# Designing a minibinder against NusG

A phenylalanine on a helix of NusG, the transcription termination/antitermination protein of Candidatus Nardonella dryophthoridicola, marks this site, next to a strand available for backbone pairing. All structures and binding effects here are computed and await experimental confirmation.

Target sequence: MKKWYVIKIFSKFKNNIIKNIFNFNKNISLYKYFIDKIVFFNYNKYNYNNNCIYLNFFINNYTIKYINNIPNVLGFINKNKYNYPLYIDDKYINNILISEYNIKLISNKFLKKNDKIIIKNSEFYNFLGTIKKIDFDNFDLVVKIFLLGKKKYVKLNFYEIKKINYYENKTYC

Starting 66-residue minibinder: MRLRDLPEVSLDEFLDRLDRGDVEPVIVRGDDGSRALIFVAPSSRRGDSPPNAVVLRFLTPEELER

Computed backbone of the complex, before any changes:
């Protein structure tokens, strides 16, 4: 079963480490059984926690050895007394991504059902919608819109929407 | 919008775009035919600003066909 794990890295070599992780999952059969998702942070001048990469993958002695042998990987964070990596709670990853998704000005902690949004990328650009379902694992939404007086349900990614904009400053950062 | 409508780039090209501040979603292709969706989402680490969480998700052949 695939779980979330965290590795510590030398941040200077992050791009090369990402390339090595991507190349590990080159074979289609290995892809299906090993790595599903990679999450990392891109900071310009703020180097805090830029030394971690989050992996959703299948842990075994082969995958542990491969990750540990990548140049400039320092190892897994959170190990048991036998140095076997411990997984982290899915809620931690979802909380990191959700809490920042609608940031600035108001403490809107995450997208939630029935939030009002504007569609920013699709054939329904600038349509108003209401969130009906959220998939935090795949970062997908189901949004209700009205088209010609009839309701329509549209599947969108998190990056294709914004919450209604009365609190928007220009950019997060 | 379909996944196949996204631009396909190499991982090197994506990392170069990211270093320039380009946050548009892409498909990254591997030499073996593997594909991954890459997009950027804000992180919850407000005190660490500006945090951009880069999400890379490997795609199945079935997902590419929809």
């Amino acid at each position: 079963m695939k779980k979330w794990y965290v590795i510590k890295i030398f941040s200077k070599f992050k791009n090369n480490i990402i390339k090595n992780i991507f190349n590990f999952n080159k074979n289609i059969s290995l892809y299906k059984y090993f790595i599903d998702k990679i999450v990392f942070f891109n900071y310009n001048k703020y180097n805090y926690n830029n030394n971690c990469i989050y992996l959703n993958f299948f842990i075994n002695n082969y995958t542990i050895k491969y990750i540990n042998n990548i140049p400039n990987v320092l190892g897994f964070i959170n190990k048991n007394k036998y140095n076997y990596p411990l997984y982290i709670d899915d809620k931690y990853i979802n909380n990191i991504l959700i809490s920042e998704y609608n940031i600035k000005l108001i403490s809107n902690k995450f997208l939630k059902k029935n939030d009002k949004i504007i569609i920013k990328n699709s054939e329904f650009y600038n349509f108003l919608g209401t969130i009906k379902k959220i998939d935090f694992d795949n970062f997908d939404l189901v949004v209700k819109i009205f088209l010609l007086g009839k309701k329509k349900y549209v599947k969108l990614n998190f990056y294709e929407i914004k919450k209604i904009n009365y609190y928007e400053n220009k950019t997060y950062c | 919008m379909r996944l196949r409508d996204l631009p396909e780039v190499s991982l090197d090209e994506f990392l170069d775009r990211l270093d320039r501040g380009d946050v548009e979603p892409v498909i990254v292709r591997g030499d073996d035919g593997s594909r991954a969706l890459i997009f950027v989402a804000p992180s919850s680490r407000r005190g660490d600003s500006p945090p951009n969480a880069v999400v890379l998700r490997f795609l199945t052949p079935e997902e590419l066909e929809r």

The binder's fourth strand pairs with the target backbone from D36 to N42, while its first helix lies against target N15, I18, K19 and F22. Every substitution is in the binder, and each mutant is built on the current lead, initially this starting design.

## L15V, L18V, A53V and F58L

This mutant is predicted to underperform the current lead by far. No reliable pose emerges. Shrinking first-helix L15 and L18 and fourth-strand F58 may strip nonpolar cover from target K19, F40 and F22, though A53V, facing target F41, could also contribute.

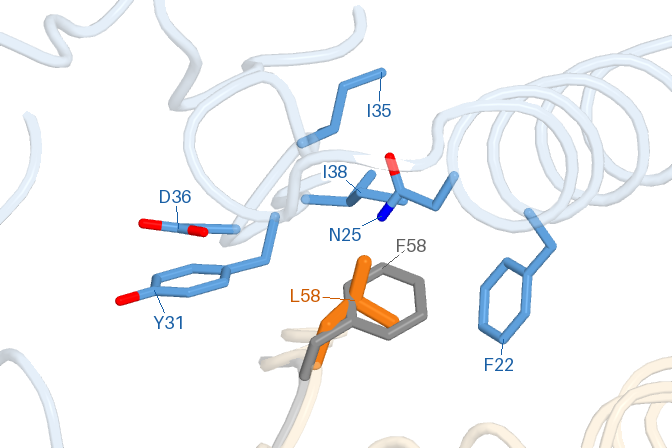
F58L near target F22, Y31 and I35, with the old side chain gray, the new one orange and target residues blue. Dashes in these pictures mark polar contacts in a single prediction; the text follows the consensus of the predictions, so the two can differ.

## F39E and R57T

Binding is expected to increase, making this mutant the current lead. On the fourth strand, T57 keeps arginine's packing against target K37 and adds a hydrogen bond, plausibly also relieving repulsion between positive charges. Third-strand E39 gives up phenylalanine's contact with target F139. The pose shifts, and the substitutions' shares cannot be separated.

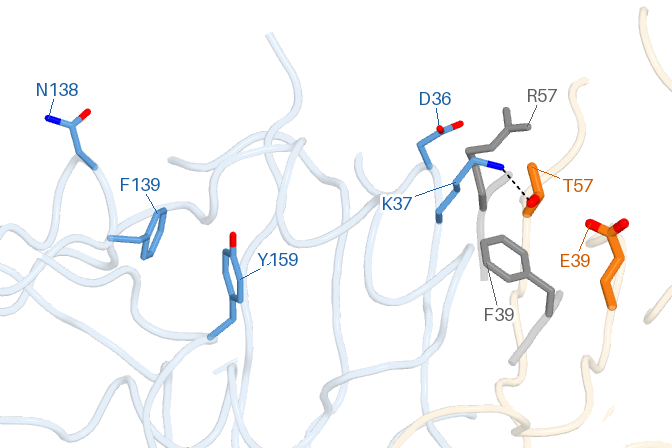
R57T and F39E with target K37 and F139.

## L15A, S34E, V55Y and F58L

The predicted consequence is greatly weakened binding, with no dependable pose. Positions 15 and 58 again lose bulk, while strand residues facing target Y33 and V39 become a charged E34 and a large Y55. Any of these could be responsible.

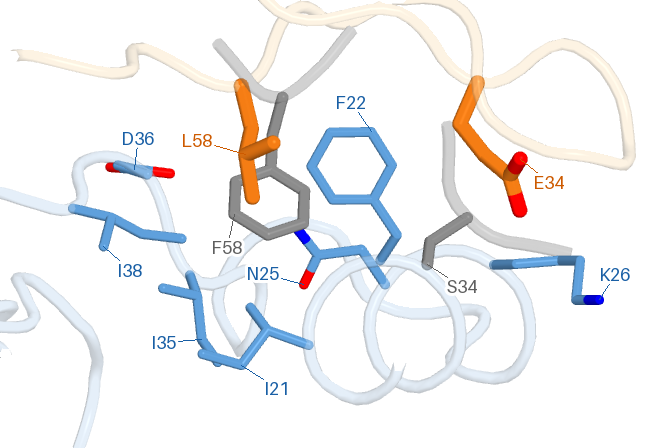
F58L and S34E near target F22, I35 and I38.

## I27V and T57S

Carrying this pair, the binder is impaired in modelled binding. S57 still hydrogen bonds to target K37 but no longer packs against it, suggesting that threonine's methyl group matters. Second-strand position 27 has no lasting target contact, though valine could alter the binder's own packing.

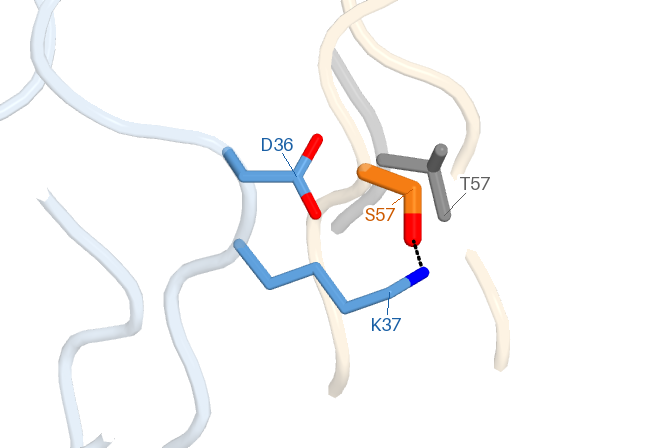
T57S beside target D36 and K37.

## D12E and A53M

Predicted binding comes out about equal, so the current lead stays. First-helix E12 preserves the salt bridge to target K19. Fourth-strand M53 reaches beyond target F41 to V39, L97 and Y101, without evident benefit.

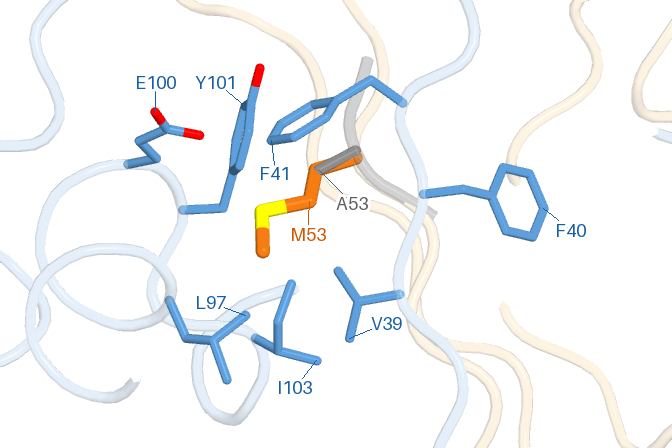
A53M near target V39, F41, L97 and Y101, with the old binder overlaid on the new pose.

## P50Y and A53F

This mutant is predicted to underperform the current lead. Loop residue Y50 gains packing on target Y159, and F53 extends from target F41 to V39, I96 and E100. However, the pose moves and binder L15 loses target K19, so added bulk may disturb the fit elsewhere.

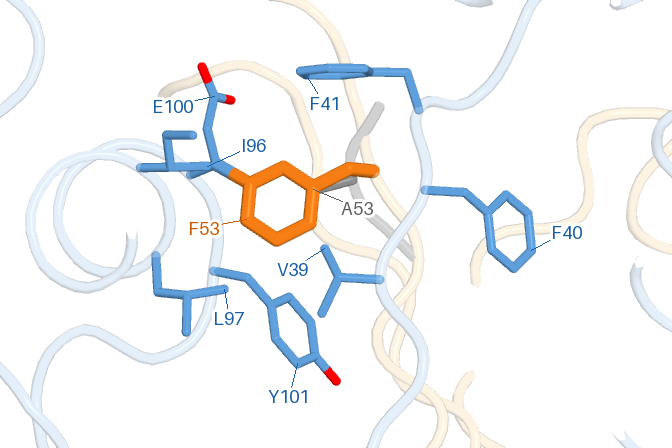
A53F near target V39, F41, I96 and E100, with the old binder overlaid on the new pose.

## S34G, P42K, P51Q and L56Y

Binding is expected to fall sharply. Fourth-strand Y56 trades leucine's contact with target F40 for I18, perhaps fitting this nonpolar patch poorly, and G34 nearly loses target Y33. In the loop, K42 grazes target E100 and Q51 adds target Y43, but removing both prolines may cost rigidity.

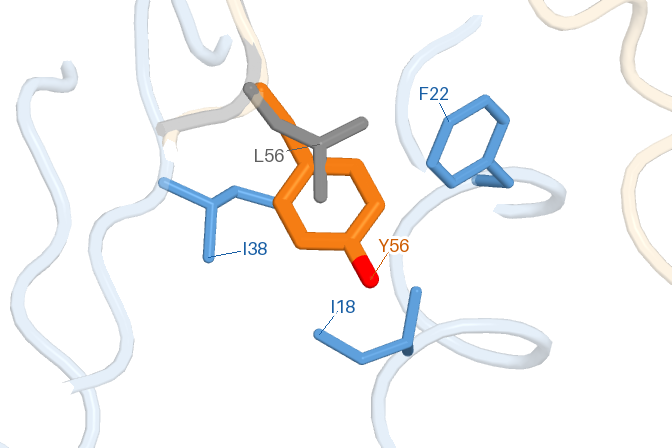
L56Y with target I18, F22 and I38, the old binder overlaid on the new pose.

## L15F, S34T, A41P and S49R

The modelled result is preserved binding, and the current lead stays. F15 adds target I18 and T34 adds target F22, while loop residues P41 and R49 make little or no contact. Binder D19 loses its hydrogen bond to target N15, possibly offsetting the extra packing.

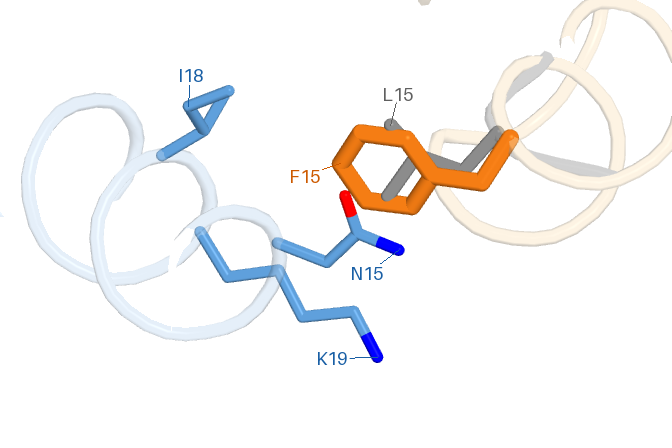
L15F with target N15, I18 and K19, the old binder overlaid on the new pose.

## S49V and P61L

With these substitutions, the binder is impaired in predicted binding. V49 loses the loop's faint contacts with target N44 and Y46, while second-helix L61 gains a backbone hydrogen bond to target L30 and packs on Y31. The contacts do not explain the decline.

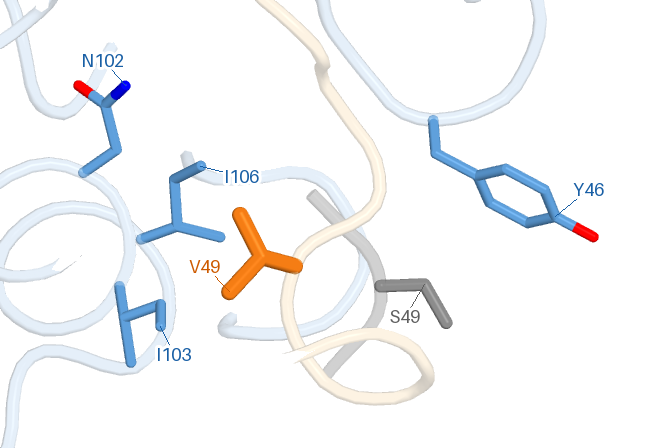
S49V near target Y46 and I103.

## L15F, V54I, F58L and L59R

Computed binding comes out weaker. F15 again reaches target I18, fourth-strand I54 adds target N42, and loop residue R59 only brushes target Y33. L58 keeps its backbone pairing but leaves target F22 and I35, a plausible cause of the decline.

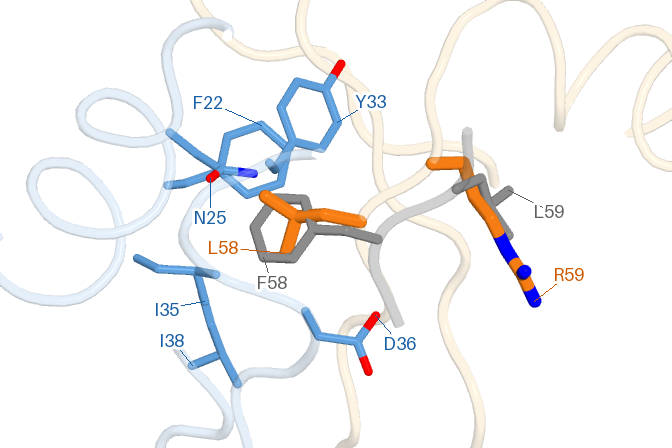
F58L and L59R near target F22, Y33 and I35.

## L15F, D32N, S34V and S43A

This mutant is predicted to outbind the current lead and replaces it. Loop residue N32, formerly just grazing target N25, hydrogen bonds to the backbone of target N23 and N25; an amide can donate where aspartate cannot. V34 adds target F22, F15 adds target I18, and loop residue A43 brushes target I98. Binder L59 also gains a backbone hydrogen bond to target Y33. Similar packing at positions 15 and 34 earlier brought no net gain, which points tentatively to N32.

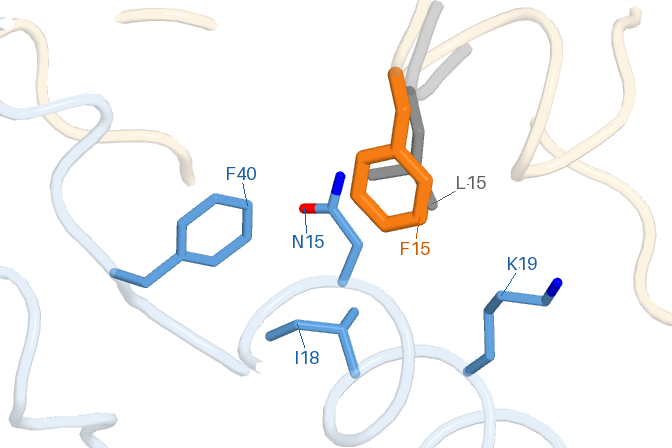
L15F with target N15, I18 and K19, the old binder overlaid on the new pose.

## A36Y and P42V

Binding is expected to decrease steeply. Third-strand Y36 keeps target F22 and adds hydrogen bonds to target N25 and the I35 backbone, but binder F58 loses target F22 and V34 loses target Y33. The larger ring probably crowds its neighbors out. Loop residue V42 makes only glancing contacts.

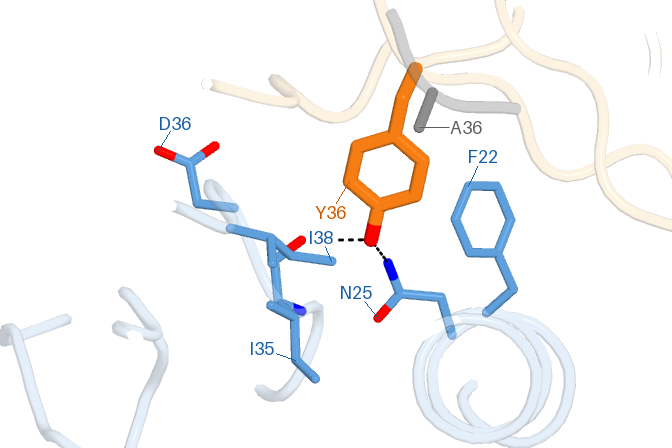
A36Y with target F22, N25 and I35.

## I38A and G47P

The predicted consequence is strengthened binding, and this mutant becomes the current lead. Neither third-strand position 38 nor loop position 47 steadily touches the target, before or after. As the pose shifts, binder D31 gains hydrogen bonds and packing with target N23, while V34 leaves target F22 and binder T60 and E62 leave target Y31. The effect seems indirect, perhaps through repacking or a stiffer loop.

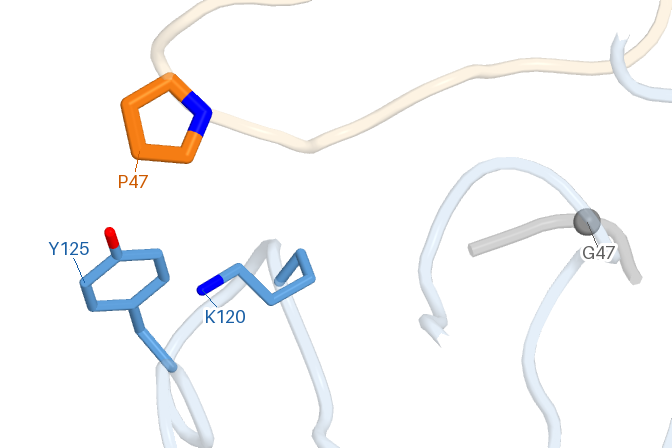
G47P with target K120 and Y125, the old binder overlaid on the new pose.

## V34F, R45T, P50Y and L59W

Carrying these substitutions, the binder is severely impaired in modelled binding. F34 moves from target Y33 to N25 and K26, W59 loses the backbone hydrogen bond to target Y33, and binder D31 releases target N23. Loop residues T45 and Y50 contribute little contact. Large rings may not fit this end of the site.

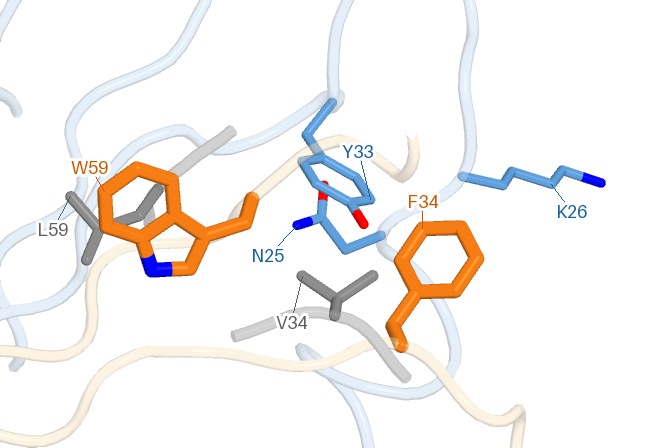
V34F and L59W near target N25, K26 and Y33.

## A41P and N52F

Predicted binding comes out level, leaving the current lead in place. Loop residue F52 keeps the backbone hydrogen bond to target N42 and adds packing there, while binder L18 loses that residue and P51 loses target F41, an apparently even trade. P41 makes no steady contact.

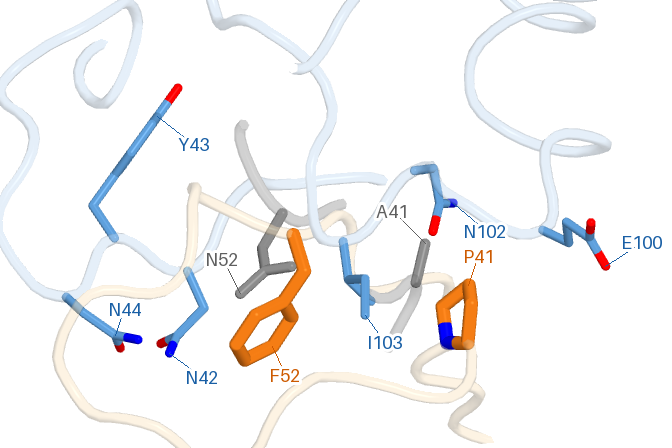
N52F and A41P near target N42, Y43 and E100.

## S44F and L64A

This mutant is predicted to match the current lead, which is retained. Loop residue F44 merely skims target E100 and I103, and second-helix position 64 stays off the target, consistent with both being peripheral.

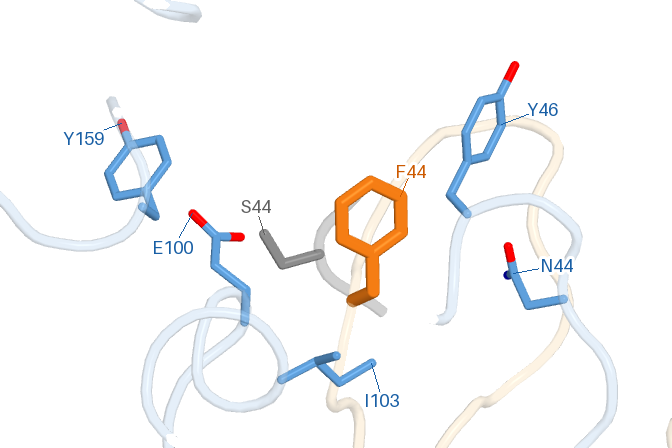
S44F near target E100 and I103.

## N32E, A36P, R46W and F58I

Binding is expected to drop a long way. E32 swaps its hydrogen bond to target N23 for a salt bridge with K26, I58 leaves target F22 and I38, and binder V34 and L59 lose target Y33. P36 still touches target F22 but may distort its strand, since proline lacks a backbone NH. Loop residue W46 has no steady contact.

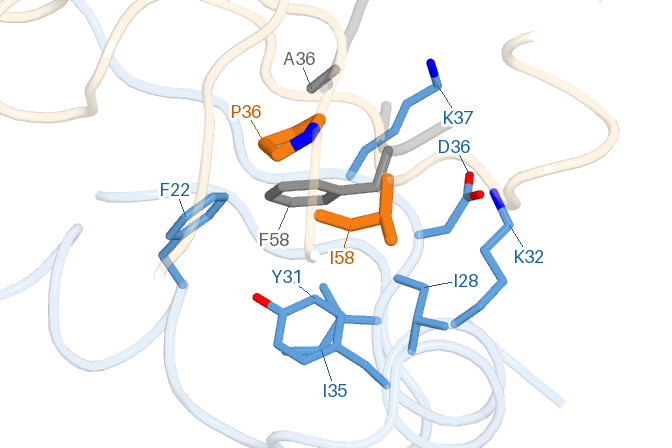
F58I and A36P near target F22, Y31 and I35.

## V54Y and F58Y

The modelled result is weakened binding. Y58 keeps phenylalanine's contacts and adds others, including a hydrogen bond to the target F22 backbone. Y54 adds target N42, while binder P51 loses target F41. These contacts do not clearly explain the outcome.

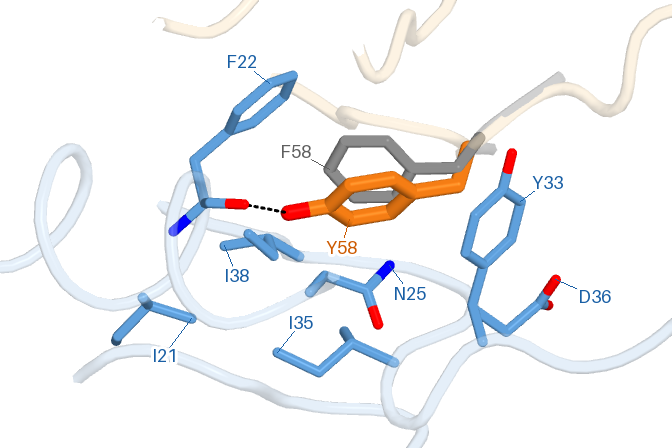
F58Y with target F22, N25, Y33 and I35.

## The resulting design

The best design is the I38A and G47P mutant, which also carries L15F, D32N, S34V, F39E, S43A and R57T. It is predicted to bind far better than the start, with a confidently modelled interface.

Final sequence: MRLRDLPEVSLDEFFDRLDRGDVEPVIVRGDNGVRALAEVAPASRRPDSPPNAVVLTFLTPEELER

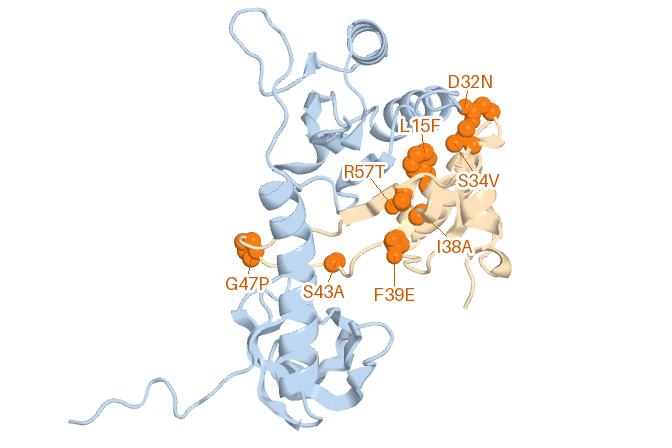
The final complex, with the target pale blue, the binder pale orange and side chains that differ from the start as orange spheres.

## What this target wants

The predictions favor a paired strand in which binder N52, V54, L56 and F58 hydrogen bond to the backbone of target N42, F40, I38 and D36. Around target F22 they favor nonpolar side chains from binder L11, V28, A36, L56 and F58. Every mutant replacing F58 fares worse, although always with other substitutions present.

On the first helix, they favor a large hydrophobic residue at 15 and an acid at 12 for target K19. Threonine at 57 suits target K37, a compact valine at 34 suits target Y33, and polar D31 and N32 suit target N23.

They disfavor mutants that shrink position 15, put tyrosine or proline at 36, or place aromatic rings at 34, 53, 54, 55, 56 or 59, though none of these changes is tested alone. Extra contacts appear to offer little when they displace the packing already around target F22, Y33 and F41.